# Fitting a minibinder to the strands and loops of a peptidase A2 domain

A phenylalanine on one of the target's strands offers its ring to an approaching binder. Nearby lie valines and a proline, with acidic side chains and polar loops around them. This site belongs to a peptidase A2 domain-containing protein from a Dehalococcoidia bacterium, and the starting design against it was a helical minibinder of 83 residues.

Target sequence: MGTLTEVIGVVSSDRQRFEPVEALVDTGATYTMLPSSLLRDLGITPIETRTFILADGQSIQRDIGEAVVQIGDRALTTLVVFADDEAMPLLGAFTLEGFSLAPDPVRQQLVSVTALAVGILEVNQDGEVTQSLVDPHQKQSSARRA

Starting binder sequence: SIELPTPEEEERFIKLVFKKIIRFLENNGFKFKTSEKEALKIFLEFVKEYDLAKELILKYVTKTDEFAKLFVKFYKKYLKENQ

This is the structural model for those sequences.
């Protein structure tokens, strides 16, 4: 079965702990979803409750919090849903977009979309995307160091 | 840059990466000649031998295929030398 998972780090609220977690990459999920017991053990507390519509049309309510999540060489704050403790952790679209990552179904791994010049983009060169800071060949070399 | 805070957290991360690497290799047709438990022992030696713990944490996300290829080379060499 060709599912894609990713190993991420979840950082405790006091930044003293780093918990590795394997999550299913699921771009059909808006938010990253993590077991409630994991989040609470890391000191992450709910900031609000939201209603979610399931695929069968039923609605559920789940708490949402903020967590620092590490993927690769970056750690960023993202919204996380407090899921049932038995649920598979999910890495959702909101988090992936924040990290400028996308799944590559051919290579069965995540890829950076920074070559698409997210941020300071110059556009009018016949559809060719250029980043004002680095070219793709130099970025490739620099990425090994990051 | 990001570092693991404790050796125990580092080890848990490495074991999860092992599971992903094994799944990646099997999905690409690789056939292990050992149990998964023995393959884990070899993977831990691979990580230790090349001091890869930090590099795996920082880089494997977009370089899974490169790490998988390196591990396969180490795995085959290990079996040849230890059988």
């Amino acid at each position: 079965m060709g599912t894609l998972t990713e190993v991420i780090g979840v950082v405790s609220s006091d930044r003293q702990r780093f918990e590795p977690v394997e999550a299913l990459v699921d771009t059909g999920a808006t938010y990253t979803m993590l077991p409630s017991s994991l989040l609470r053990d890391l000191g992450i507390t709910p900031i609000e409750t939201r209603t979610f519509i399931l695929a069968d049309g039923q609605s559920i309510q789940r708490d949402i919090g903020e967590a620092v999540v590490q993927i690769g060489d970056r750690a960023l704050t993202t919204l996380v849903v407090f899921a049932d403790d038995e649920a598979m952790p999910l890495l959702g679209a909101f988090t992936l977009e924040g990290f400028s990552l996308a799944p590559d179904p051919v290579r069965q791994q995540l890829v950076s979309v920074t070559a698409l010049a997210v941020g300071i983009l110059e556009v009018n060169q016949d559809g060719e995307v250029t980043q004002s800071l680095v070219d793709p060949h130099q970025k490739q070399s620099s990425a090994r160091r990051a | 840059s990001i570092e693991l805070p404790t050796p125990e957290e580092e080890e848990r991360f490495i074991k999860l990466v092992f599971k992903k690497i094994i799944r990646f290799l099997e999905n690409n047709g690789f056939k292990f000649k050992t149990s998964e438990k023995e393959a884990l022992k070899i993977f831990l030696e691979f990580v230790k031998e090349y001091d890869l713990a930090k590099e795996l944490i920082l880089k494997y996300v977009t370089k899974t295929d490169e790490f998988a290829k390196l591990f396969v080379k180490f795995y085959k060499k290990y079996l040849k030398e230890n059988q």

All structures and binding outcomes described here were estimated by computation, and none was measured. Each variant was made from the best design so far, called the baseline, and compared with it. Every change was made in the binder.

## The salt bridges and the N-terminal loop

The first variant carried D65Q in helix 3. Binder D65 had formed a salt bridge with target R107 and a backbone hydrogen bond to target Q109. The variant was predicted to be a weaker binder than the baseline and was set aside. It could not be placed reliably on the target, but a neutral amide would presumably have lost the charge attraction to arginine.

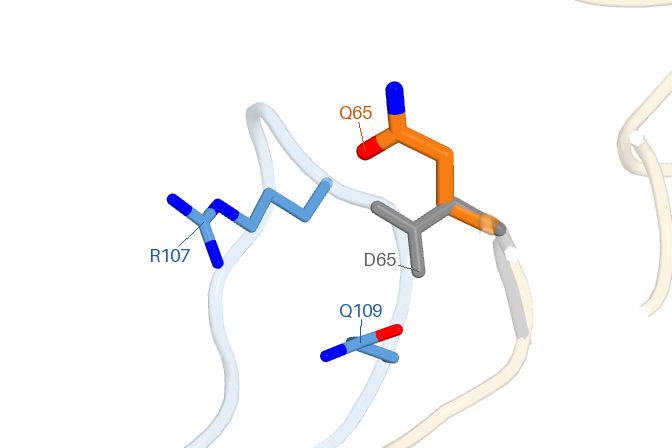
D65Q beside target R107 and Q109, with the old side chain in gray, the new one in orange and target residues in blue. Each close-up shows one of several predicted models, with close polar atoms joined by dashes; the text counts only contacts that most of the models share.

R12Y replaced a helix 1 arginine that had paired with target E19 and rested against target P20. In its presence, predicted binding appeared diminished, and R12 was retained. The new contacts were uncertain. Tyrosine can stack against proline, but it has no positive charge to offer a glutamate, which may explain the loss.

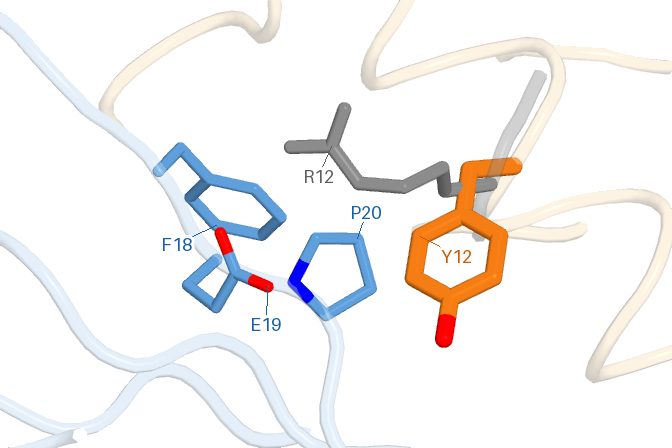
R12Y with target F18, E19 and P20.

E3F altered the N-terminal loop, where binder E3 had made no lasting contact with the target. Owing to this change, the modelled complex strengthened greatly, and the variant became the baseline. F3 lay against target V11, R15, V68 and A75, and its backbone hydrogen-bonded to target Q70. Binder S1 gained a backbone hydrogen bond with target A75 and binder I2 reached target D73, although binder V61 lost touch with target G72. The ring probably covered a largely nonpolar patch that glutamate could not use, steadying the neighboring loop.

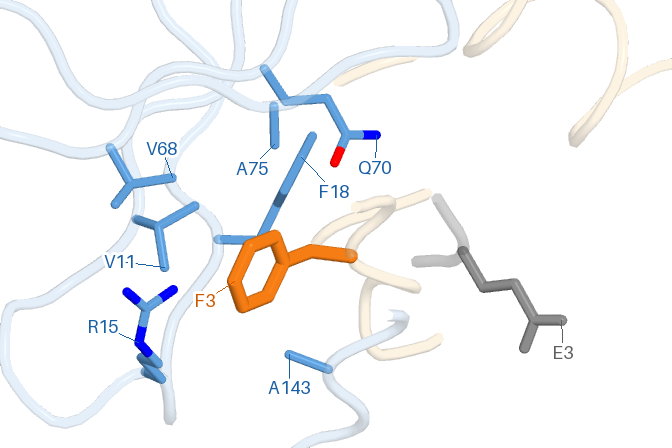
E3F, with the old binder laid onto the new pose, among target V11, R15, V68, Q70 and A75.

## Helix 1 and its flanking contacts

R12W exchanged the arginine beside target E19 and P20 for tryptophan. This variant was predicted to be a far weaker binder than the baseline and was dropped. No dependable arrangement of the complex emerged. As with tyrosine, an aromatic surface apparently could not replace the charge pair.

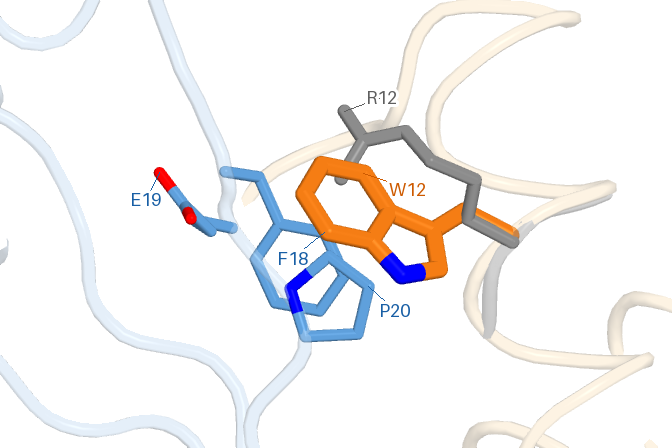
R12W with target F18, E19 and P20.

L16K changed a helix 1 leucine that had nestled against target V7, P20 and V21. With lysine present, computed binding appeared sharply diminished, so the baseline stood. The variant's position was uncertain, but the cost of pressing a charge against nonpolar side chains was a likely cause.

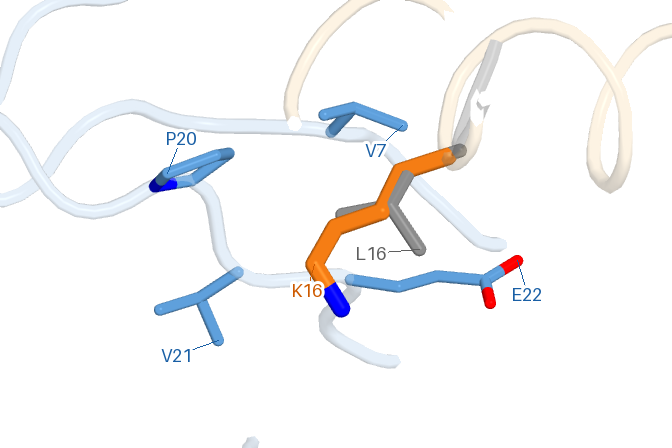
L16K with target V7, P20, V21 and E22.

S1T/R12L changed both the binder's first residue, whose backbone had bonded to that of target A75, and the arginine at target E19 and P20. Owing to the pair, the predicted complex weakened, and neither change was kept. Binder T1 only grazed target A75, binder L12 scarcely reached target P20, and binder F3 left target V68. Loss of the salt bridge would fit the earlier results at position 12, although S1T may have contributed.

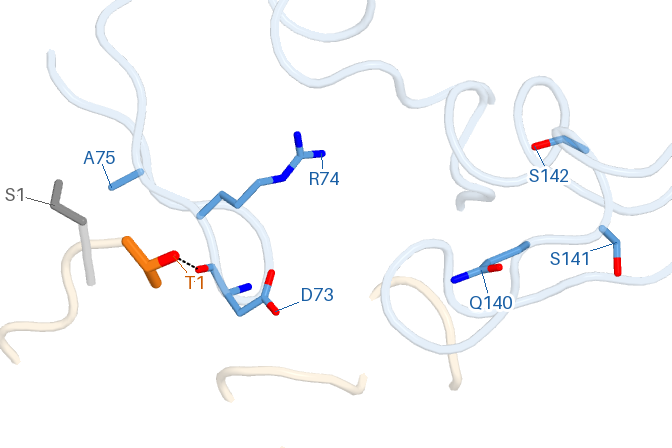
S1T near target D73, R74 and A75.

R12L/K20L replaced that same arginine along with a helix 1 lysine. Binder K20 had formed a salt bridge with target E6, leaned on target T5 and hydrogen-bonded to its backbone. The variant was computed to be a much weaker binder and was discarded. Its placement was unreliable. Removing positive partners for both target E19 and E6 was a plausible cause, but the effect of K20L was not isolated.

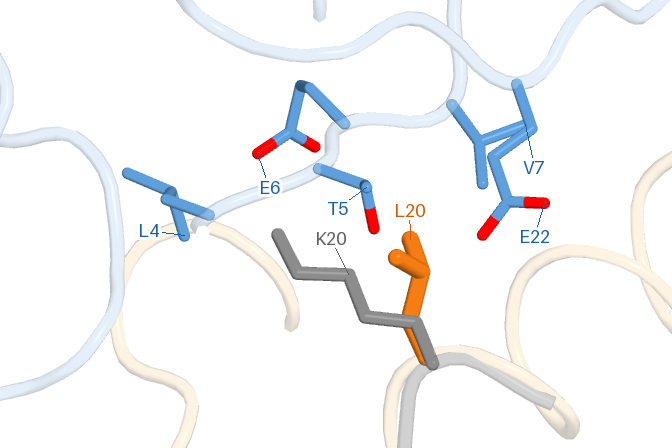
K20L, with the variant laid onto the earlier design's pose, near target T5, E6 and V7.

R23K/K63F involved lighter contacts: binder R23 in helix 1 had only brushed target T5, as binder K63 in helix 3 had brushed target Q109. In the presence of these changes, modelled binding appeared diminished, and the baseline remained. The new side chains were just as loosely engaged. Elsewhere, binder S1 and V61 lost their backbone hydrogen bonds with target A75 and L110, respectively, and binder F3 slipped from target V68. The local contacts did not explain these wider losses.

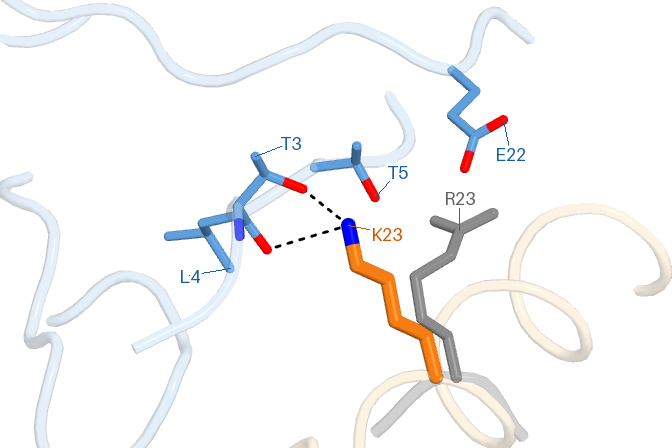
R23K near target T3, L4, T5 and E22.

E9Q/L58E removed a negative charge from helix 1 and added one to helix 3. Binder E9 had lain against target F18 and hydrogen-bonded to its backbone, while binder L58 had rested on target D73, their backbones bonded. Owing to these changes, the computed complex weakened greatly, and both were rejected. Q9 still touched target F18 but lacked the hydrogen bond, and binder S1 lost its bond to target A75. E58 kept the leucine's contacts, which put one acid beside another. The missing bonds, charge repulsion or both could have been responsible.

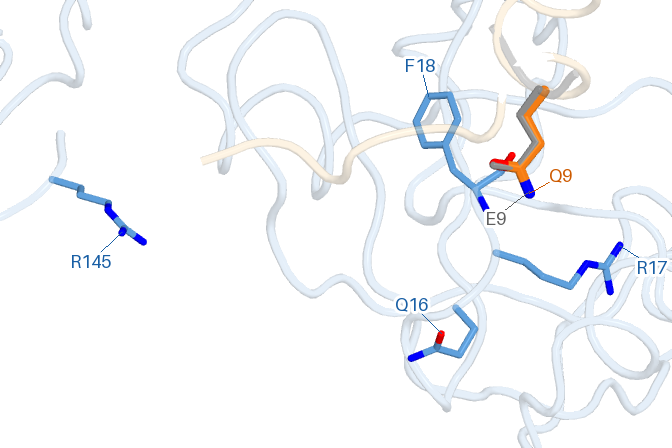
E9Q near target Q16, R17 and F18.

## Helix 3 and the surrounding binder surface

F18S/V61T combined changes in helices 1 and 3. The binder's own F18 had made no regular target contact, whereas binder V61 had touched target E6, I71 and L110 and shared a backbone hydrogen bond with the last. The variant was predicted to be a stronger binder and became the baseline, with E3F still in place. S18 remained unengaged. T61 kept the packing and, although the backbone bond was no longer seen, added a hydrogen bond to target E6. Binder N28 also gained one to target Q108. Threonine resembles valine in shape but carries a hydroxyl, which may suit this partly polar spot, though neither change was tested alone.

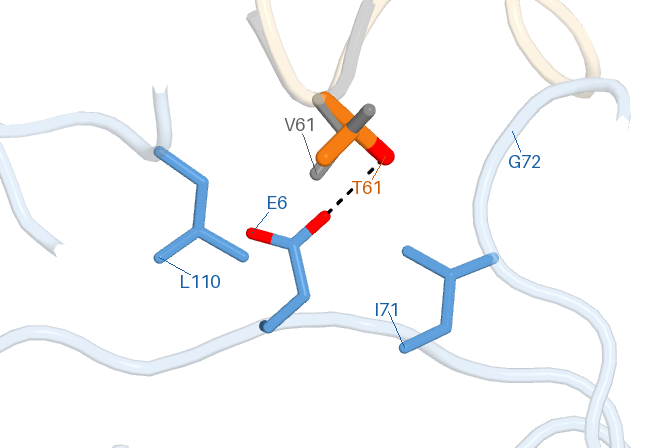
V61T among target E6, I71, G72 and L110.

E45K reversed a charge in helix 2, at a position with no persistent target contact. In its presence, predicted binding appeared essentially unaffected, and the change was not adopted. K45 likewise found no partner on the target, which probably explained the result. A hydrogen bond from binder D65 to target Q109 disappeared without evident cost.

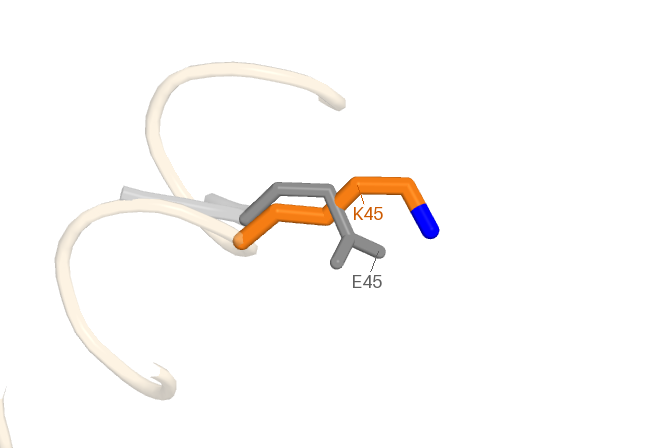
E45K, with no target residue close enough to be drawn.

E26K made the same reversal in helix 1, where the glutamate had also lacked a stable target partner. With this change, the modelled complex stayed about as strong as before, and the baseline was kept. K26 did not engage the target, and the same bond from binder D65 to target Q109 was lost. Charge seemed to matter little here.

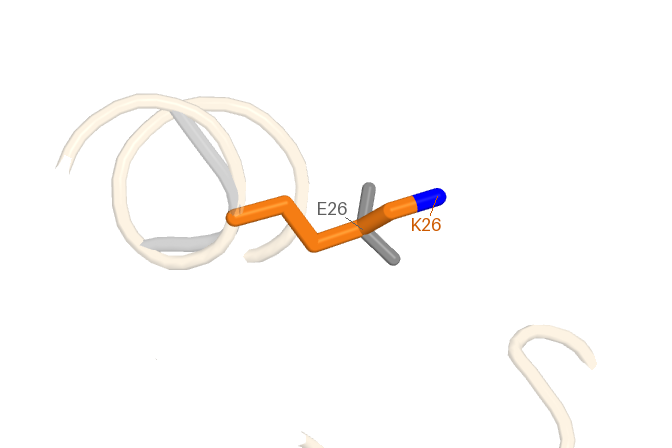
E26K, with the old binder laid onto the new pose and no target residue near enough to be drawn.

## Packing along the target's strands and loops

L16F placed a ring where the binder's leucine had met target V7, P20 and V21. The variant was predicted to be a far weaker binder, and leucine stayed. F16 touched target V7 and P20 but not V21. Binder K20 gained packing against target E6, but binder T61 parted from target L110, and binder N28 and D65 lost hydrogen bonds to target Q108 and Q109. Together with L16K, this suggested that the position depended on shape as well as nonpolar character.

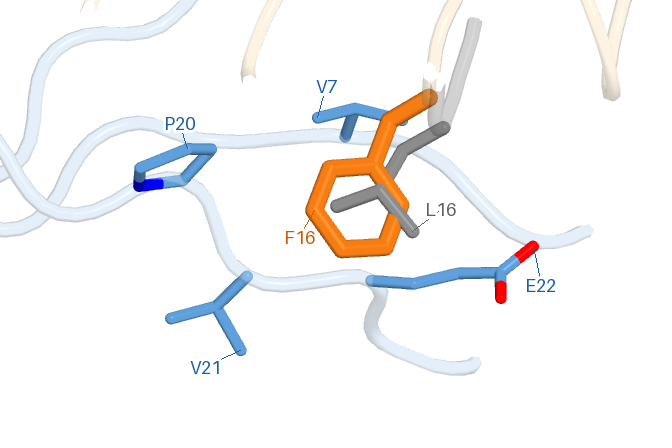
L16F with target V7, P20, V21 and E22.

L58F/F67L lay within helix 3. Binder L58 had met target D73 through packing and a backbone hydrogen bond, while binder F67 had no sustained target contact. In the presence of both changes, computed binding appeared greatly diminished, and neither was carried forward. F58 kept those contacts and also reached target F18 and Q70, while L67 remained unengaged. However, binder Y60 lost its hydrogen bonds to target E6 and the backbone of target V7, and binder N28 lost its bond to target Q108. The larger ring may have displaced the helix, or F67L may have disturbed the binder's own packing.

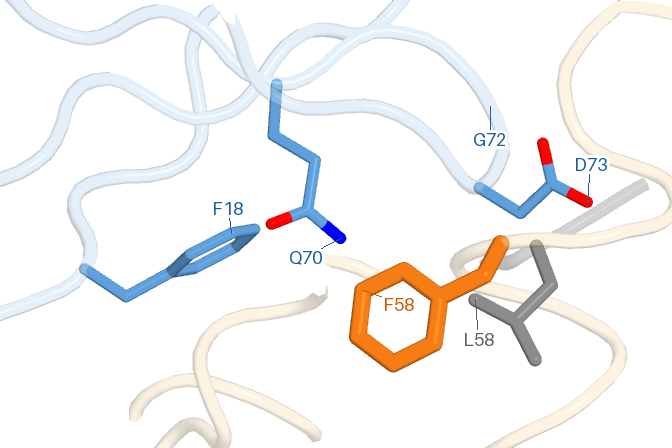
L58F among target F18, Q70, G72 and D73.

F3Q/E9W replaced the loop ring that had covered target V11, R15, V68 and A75, together with the helix 1 glutamate bonded to the backbone of target F18. Owing to these changes, the predicted complex weakened severely, and the baseline held. Q3 made no lasting contact, and W9 lay against target F18 without a hydrogen bond. Binder I2 reached target A75, but binder N28 and D65 lost bonds to target Q108 and Q109. The result agreed with the earlier benefit of F3, although E9W may have shared the blame.

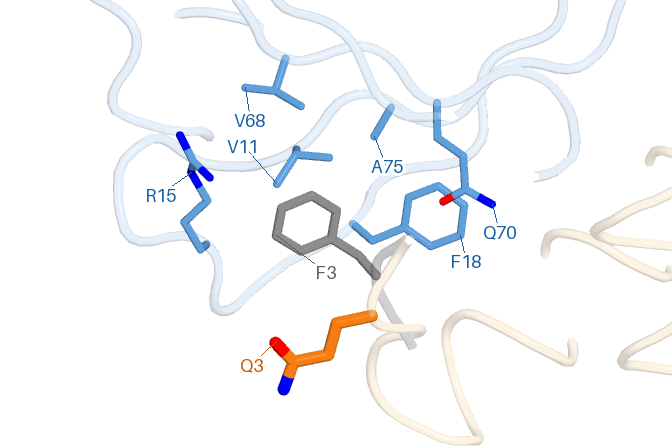
F3Q among target V11, R15, V68, Q70 and A75.

F24Y added a hydroxyl to a helix 1 ring that had rested on target Q108. The variant was computed to be a weaker binder and was set aside. Y24 kept that contact, but binder D65 lost its salt bridge with target R107 and a hydrogen bond to target Q109. Accommodating the hydroxyl may have shifted this edge of the interface.

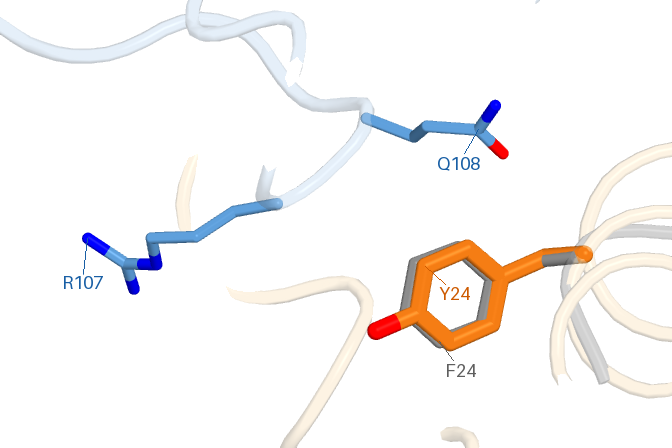
F24Y beside target R107 and Q108.

P5D replaced a proline in the N-terminal loop that had lain against target F18. With aspartate present, modelled binding appeared much diminished, and proline was retained. D5 found no stable partner. Binder F3 left target R15 and V68 and touched target F18, while binder T61 lost contact with target I71. Proline probably supplied both a nonpolar surface and the rigidity that positioned F3.

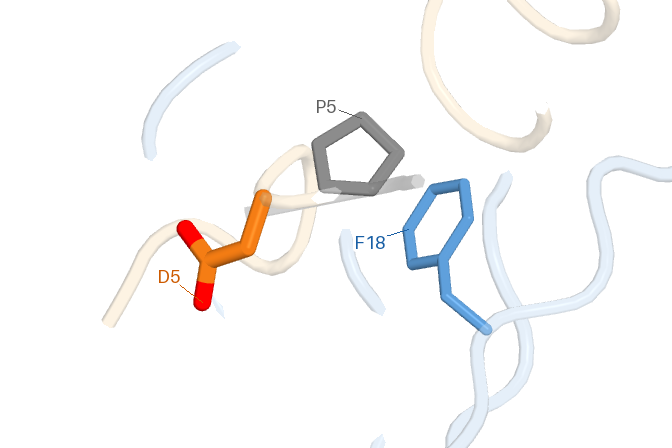
P5D beside target F18.

## The interface as a whole

The best design carried E3F/F18S/V61T. It was predicted to bind far better than the starting design, and its interface was modelled with confidence.

Final binder sequence: SIFLPTPEEEERFIKLVSKKIIRFLENNGFKFKTSEKEALKIFLEFVKEYDLAKELILKYTTKTDEFAKLFVKFYKKYLKENQ

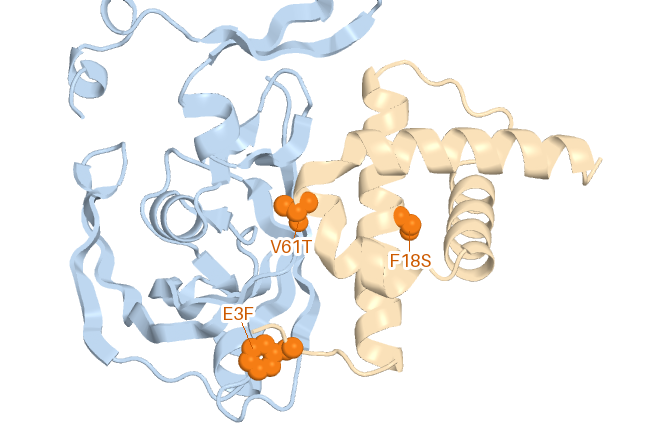
The whole final complex, with the target in pale blue, the binder in pale orange and the side chains that differ from the start as orange spheres.

In the binder's N-terminal loop, the predictions favored phenylalanine at position 3, over target V11, R15, V68 and A75, and proline at position 5, against target F18. Along helix 1 they favored arginine at 12 for target E19, leucine at 16 for target V7, P20 and V21, and phenylalanine at 24 beside target Q108. In helix 3 they favored aspartate at 65, opposite target R107.

Support for binder E9, K20, L58 and T61 came only from combined changes, and T61 could not be separated from S18. Binder F13, V17 and Y60 packed around target V7 but were never varied.

The predictions argued against removing the charged partners of target E19 and R107, placing a charge or a ring at position 16, adding a hydroxyl at 24, or putting acidic side chains at 3 or 5. Charge reversals at 26 and 45 offered no computed gain. Overall, they favored a binder that covered the target's nonpolar patches with closely fitting side chains while preserving the salt bridges around them.